# Interface substitutions in a minibinder against an avidin family protein

The starting design was an 81-residue minibinder that laid one strand and one helix against an avidin family protein from an unclassified Nitrosospira.

Target sequence: MIVFCSAGVSASSIDPPMLGNAKRISGKWVGHYECFDGKTGVTLMLTGHKNGKVEGSFSFYPMSSSADMATGRFALVGFYYYDGSMILDSGAWIEKPEGHETISLRGKVNPEFDTFTGTVPECFNAEFSLEKMQRLHYDKTLD

Starting design: MKRMTFRVYEPPEAFIFMEQLIKAPNVISFDLEEMIDEDGEYALKFTVAFKDLDEMYKLLEDTKKRFGIPDSNVKIIKVVQ

Modelled complex:
Amino acid sequence: MIVFCSAGVSASSIDPPMLGNAKRISGKWVGHYECFDGKTGVTLMLTGHKNGKVEGSFSFYPMSSSADMATGRFALVGFYYYDGSMILDSGAWIEKPEGHETISLRGKVNPEFDTFTGTVPECFNAEFSLEKMQRLHYDKTLD
Amino acid sequence: MKRMTFRVYEPPEAFIFMEQLIKAPNVISFDLEEMIDEDGEYALKFTVAFKDLDEMYKLLEDTKKRFGIPDSNVKIIKVVQ
């Protein structure tokens, strides 16, 4: 069961275009965060819904300079709010490496829907920064 | 170059199409971009380069049928042969 995190935010009397744009959360978000052992690369695949619900997956992997860090993937569930805040909690493991626990993300999405920045509570509020891929291109030919 | 542009109005269904396009041998490459349509509705737009047009139509129809995607959620915008 997903427990709603209390954001303490009320709907404003101003037009809530951010909630109406919650589908714009959808897509691929890429970046990193740094906890104890160095940089961890992060890819989120998110689906945003009109009602603010967000779901998807969190993939983590070593940056090229951090060869000994594990790769893994777990489900995400959460909400995007009218003030730009977004709370993503972990769900089930999809690919669990030995000795790892899931994390959650708490932060803000900018009005342009191209950056998501915030903190990782499970890692002493270490900061993360993710950028949304604005255009995805797949070329199935080899160079 | 043969190209097709189509929109998908529900993100989960768009990501299903993305997986099918990645797998399909008929598909050479594609771009996926966000868009707002003429009525202000959010959609995900695919621009696909492909080998054979009939195979491309079949891919779209098979995907809709297999995954229960309503015809109203998918709109072909442009086809270039």

All structures and binding outcomes described here were computed, not measured in an assay.

The binder's second strand paired with the target backbone, hydrogen bonding through I28, F30 and L32 to target K140, Y138 and L136, respectively. Its first helix rested against target K23, S26 and T47 at one end and reached Y138 and K140 at the other. Binder E10, D31 and E34 formed salt bridges with target K23, R135 and K132. Each trial modified the best design so far, called the baseline.

## Trial 1: F30R

Binder F30, in the second strand, lay against target Y138. Arginine here was predicted to diminish binding sharply, and no reliable pose emerged. A flexible, charged side chain probably could not replace the ring's packing.

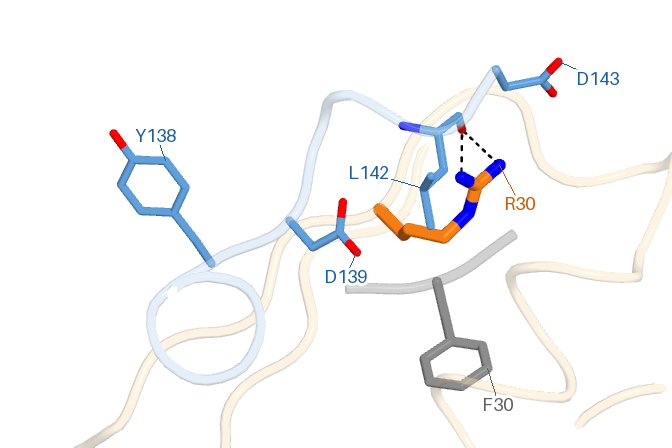
F30R near target Y138 and D139, with the old side chain gray, the new one orange and target residues blue. The close-ups each come from a single predicted structure, whose polar contacts are dashed; the text counts only contacts that most of the models share.

## Trial 2: F30L and Y42Q

This trial replaced F30, the partner of target Y138, and third-strand Y42, which leaned on target K23 and R24. The pair was predicted to destabilize the complex. The binder could not be placed with confidence; losing either aromatic ring may have been responsible.

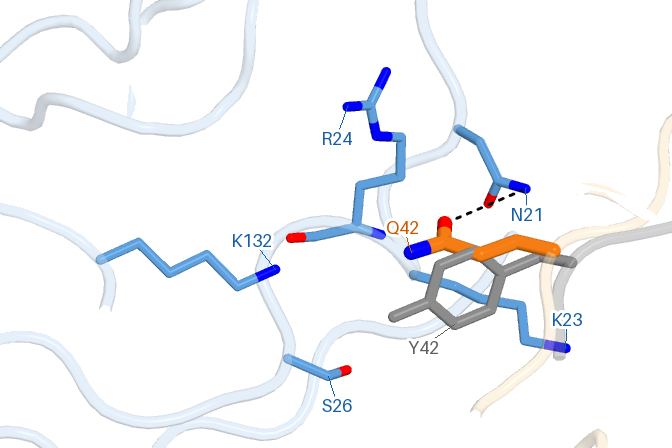
Y42Q beside target K23, R24 and S26.

## Trial 3: E34D

Second-strand E34 formed a salt bridge with target K132. Shortening it to aspartate was predicted to boost binding, and the variant became the baseline. D34 made the same bridge, so the contacts did not explain the gain, although a shorter side chain may lose less freedom on binding.

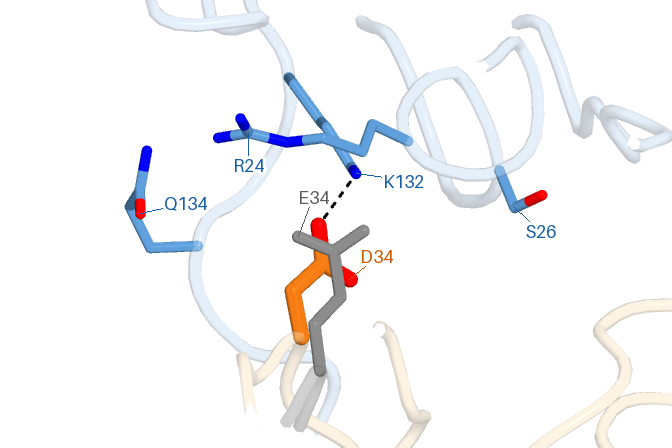
E34D with target K132 and Q134.

## Trial 4: S29F, F30M and D31K

Along the second strand, S29 touched target D139, F30 met Y138, and D31 contacted R135 and H137. Replacing all three was predicted to destabilize the complex severely, leaving no dependable pose. Lysine may have repelled target R135, but its effect could not be separated from the others.

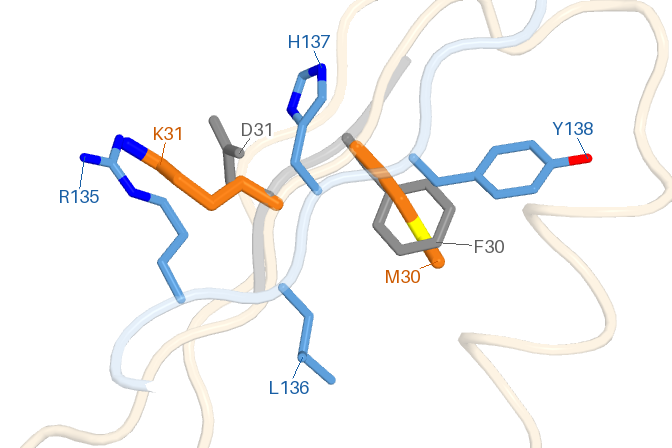
D31K and F30M, laid onto the earlier design's pose, near target R135, H137 and Y138.

## Trial 5: S29K and Y42F

Binder S29 sat against target D139, and Y42 against target K23 and R24. A large boost in binding was predicted, and both substitutions were carried forward. The new residues kept the same partners, while binder M18 gained contact with target Y138. Lysine plausibly complemented the acidic D139, and phenylalanine preserved the ring without its hydroxyl, but neither was tested alone.

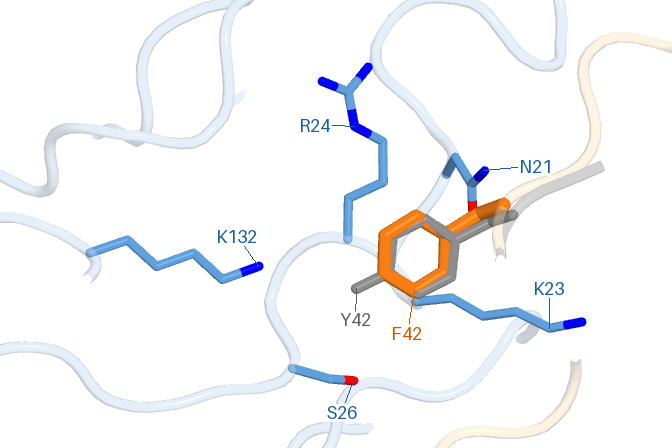
Y42F beside target K23 and R24.

## Trial 6: P12A, L21F and F30W

In the first helix, P12 touched target T47 and L21 made a backbone hydrogen bond to target K140; on the strand, F30 met target Y138. Together the substitutions were predicted to stabilize the complex, and all entered the baseline. W30 spread across target L136, H137 and Y138, F21 kept the hydrogen bond, A12 only grazed T47, and binder M18 lost its Y138 contact. The broader ring may have helped, though its contribution was not isolated.

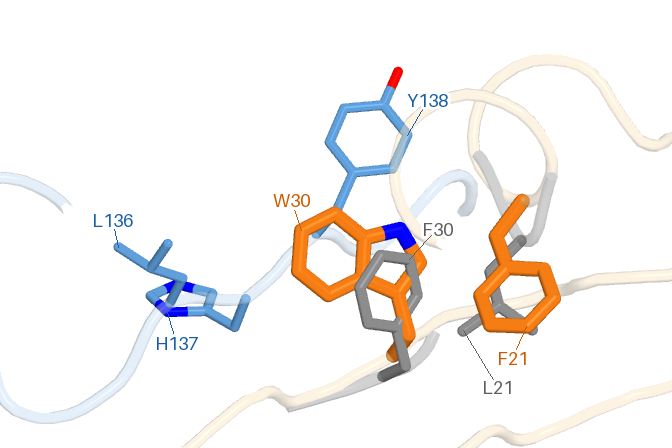
F30W and L21F with target L136, H137 and Y138.

## Trial 7: K29S and D34W

Binder K29 contacted target D139, and D34 paired with target K132. These substitutions were predicted to diminish binding greatly. S29 still reached D139, and W34 touched a broad target patch including S26, K132 and L136. The added surface apparently did not compensate for removing the charges.

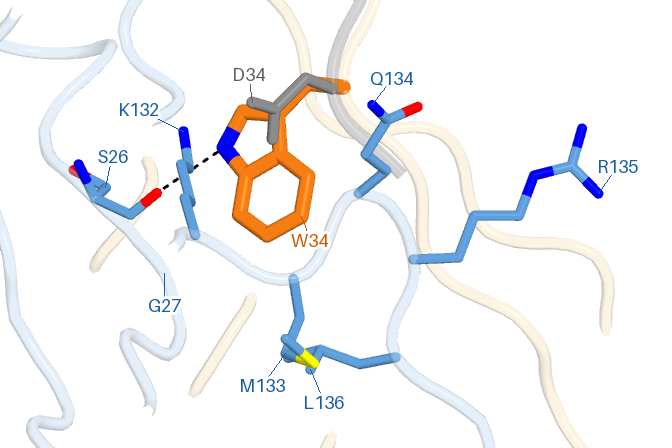
D34W among target S26, G27, K132, Q134 and L136.

## Trial 8: D34E and F42N

Binder D34 bridged to target K132, while F42 covered target K23 and R24. Strong destabilization of the complex was predicted. E34 kept the bridge, but N42 retained only R24, and binder F15 lost target T47. Glutamate had already proved less favorable than aspartate, and losing the ring probably added to the cost.

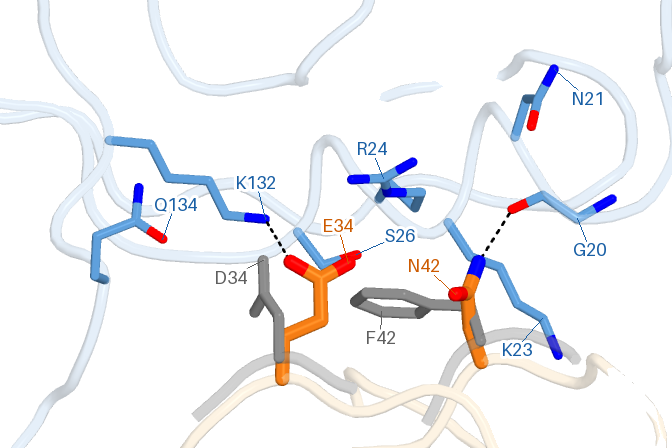
D34E and F42N near target K23, R24 and K132.

## Trial 9: F15L, I22L and L32M

First-helix F15 rested on target S26, M45 and T47, while I22 and L32 made backbone hydrogen bonds to target K140 and L136. The combination was predicted to diminish binding markedly. L22 and M32 added packing against target Y138 and L136, but L15 scarcely reached its patch and binder W30 lost target H137. The smaller residue at position 15 was one plausible cause.

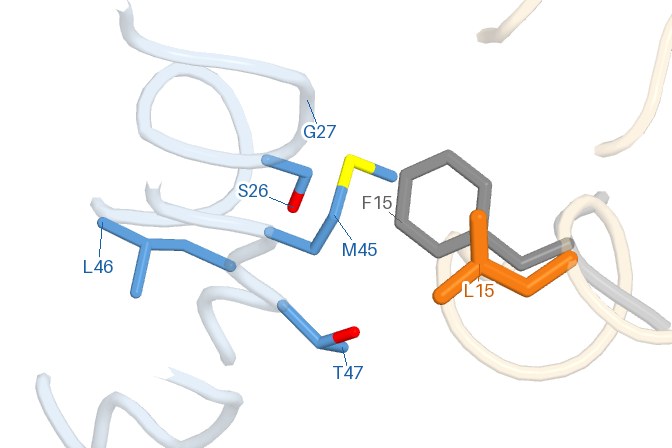
F15L facing target S26, M45 and T47.

## Trial 10: W30V, L32G and D34Q

Binder W30 spanned target L136 to Y138, L32 paired with L136, and D34 bridged to K132. Changing all three was predicted to destabilize the complex substantially. The backbone pairing survived, but V30 lost the ring's packing and Q34 traded the salt bridge for neutral contacts with target K132 and M133. Glycine may also have loosened the strand.

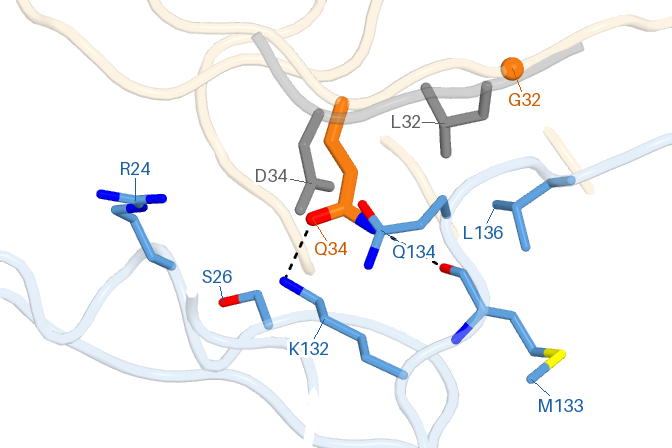
D34Q and L32G with target K132, M133 and L136.

## Trial 11: M18E, A24T and L32E

First-helix M18 lightly brushed target M45 and L136; loop residue A24 and strand residue L32 made backbone hydrogen bonds to target K140 and L136. Predicted binding was greatly diminished. Those bonds persisted and some new contacts formed, but binder F15 lost target M45, and W30 lost target L136 and H137. Carboxylates probably suited this nonpolar patch poorly.

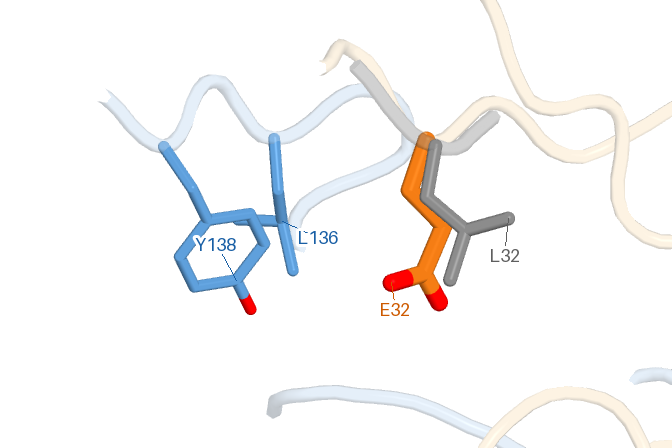
L32E beside target L136 and Y138.

## Trial 12: F15M

Binder F15, lying on target S26, M45 and T47, was replaced alone. Methionine was predicted to diminish binding. It made only glancing contacts, much as leucine had, suggesting that this surface needed a flat ring as well as hydrophobicity.

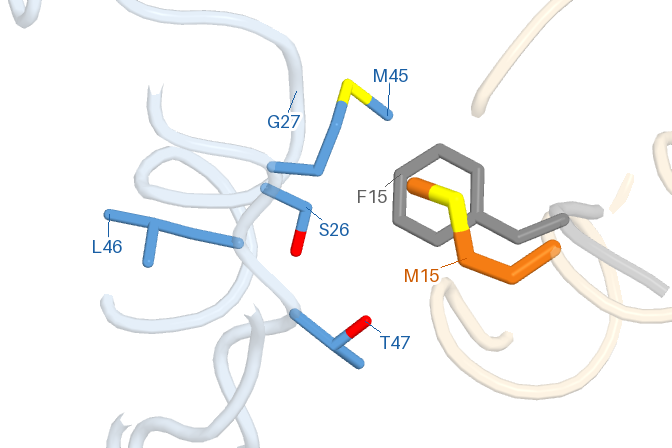
F15M facing target S26, M45 and T47.

## Trial 13: A24W and D34T

Binder A24 made a backbone hydrogen bond to target K140, and D34 a salt bridge to target K132. The prediction was a heavily destabilized complex. W24 kept its bond, but T34 hardly reached K132, and binder F15 lost target T47. The missing bridge was a likely contributor, though tryptophan's bulk could also have mattered.

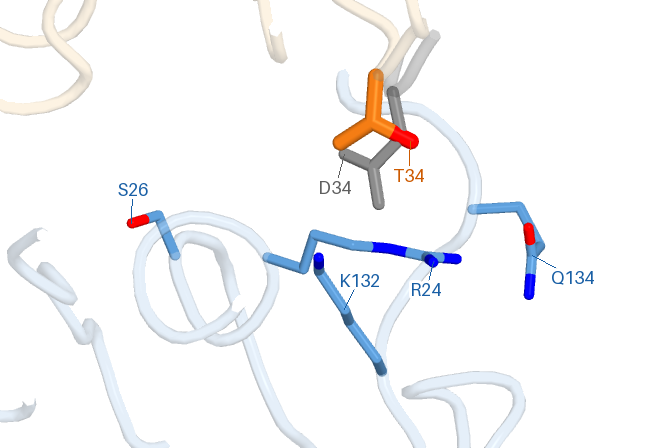
D34T near target K132 and Q134.

## Trial 14: W30F and M56L

Binder W30 covered target L136, H137 and Y138, whereas second-helix M56 had no consistent target contact. Predicted binding was essentially unchanged, and the baseline stood. F30 engaged only Y138, suggesting that either ring sufficed and that tryptophan's wider reach need not explain the gain in trial 6.

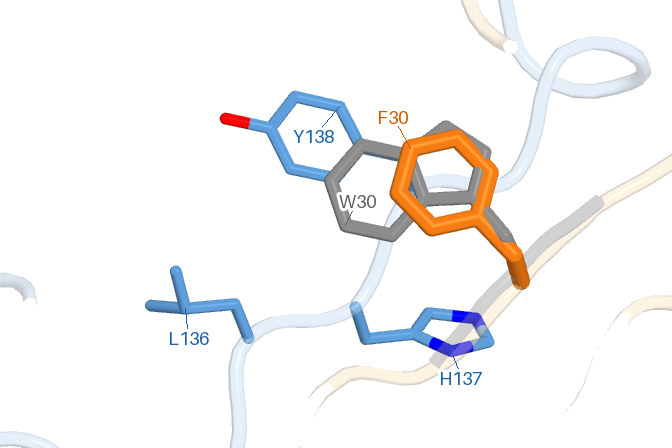
W30F against target L136, H137 and Y138.

## Trial 15: Y9R, F21Y and L32A

Loop residue Y9, helix residue F21 and strand residue L32 made backbone hydrogen bonds to target K23, K140 and L136, respectively. Their replacement was predicted to diminish binding steeply, and the binder's placement became uncertain. Arginine near the positive K23, or alanine's weaker preference for strands, might have been responsible.

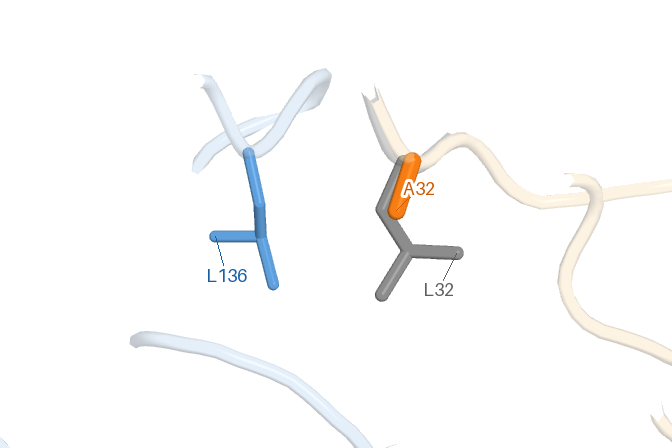
L32A next to target L136.

## Trial 16: F21I and A24I

Binder F21 and A24 both held target K140 through backbone hydrogen bonds. Isoleucine at both positions was predicted to destabilize the complex. I24 kept its bond, but I21 and neighboring I22 lost theirs, perhaps because β-branched side chains distorted the end of the helix.

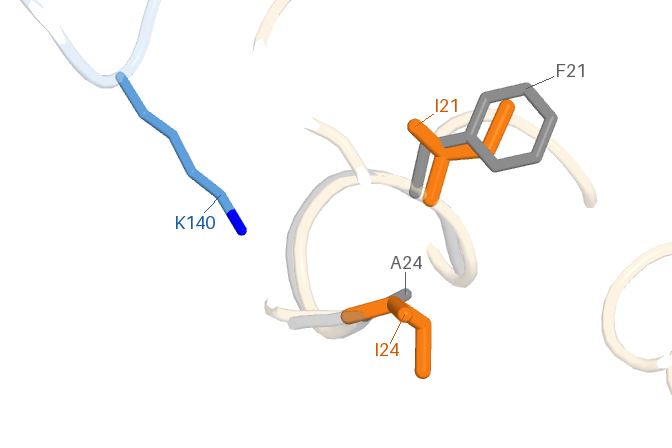
A24I and F21I around target K140.

## Trial 17: K29Y and D31Y

Binder K29 lay against target D139, while D31 by now only skimmed target R135, L136 and H137. The tyrosines were predicted to leave binding about level and were not retained. Y29 kept the D139 contact and Y31 settled against R135 and H137, so added packing may have merely offset the lost charges.

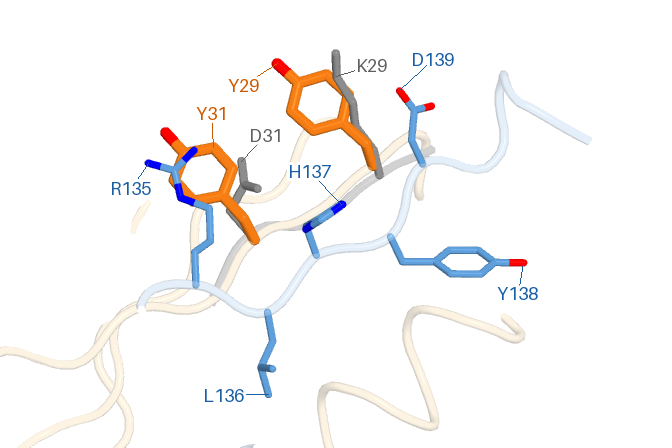
D31Y and K29Y with target R135, H137 and D139.

## The best design and the target's preferences

The best design came from trial 6 and carried P12A, L21F, S29K, F30W, E34D and Y42F. It had a confidently modelled interface and was predicted to bind far better than the start.

Final design: MKRMTFRVYEPAEAFIFMEQFIKAPNVIKWDLEDMIDEDGEFALKFTVAFKDLDEMYKLLEDTKKRFGIPDSNVKIIKVVQ

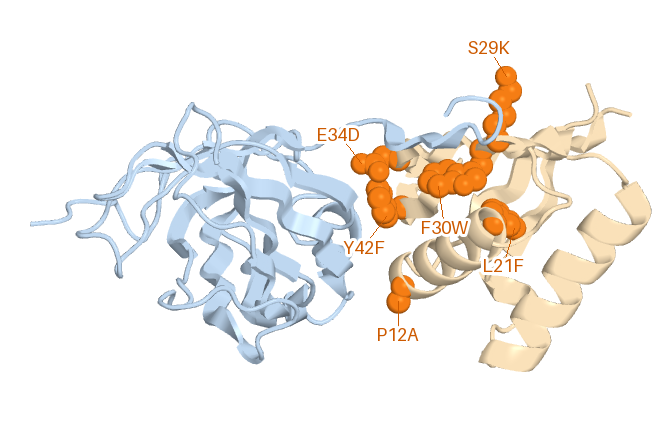
The whole final complex, with the target pale blue, the binder pale orange and side chains that differ from the start as orange spheres.

The predictions favored a binder strand paired with target L136 to K140, with backbone hydrogen bonds from the end of the first helix also holding K140. They favored aromatic side chains at three binder positions: phenylalanine at 15 over target S26, M45 and T47; phenylalanine or tryptophan at 30 against target Y138; and phenylalanine at 42 against target K23 and R24. Aspartate was preferred at binder position 34, opposite target K132, while positions 29 and 31 tolerated a pair of tyrosines.

The predictions argued against removing those three rings, lengthening or neutralizing D34, and placing acidic groups near target M45 and L136. Binder L32 also seemed best kept, although it was only ever replaced alongside other residues. Extra contact alone did not reliably improve predicted binding.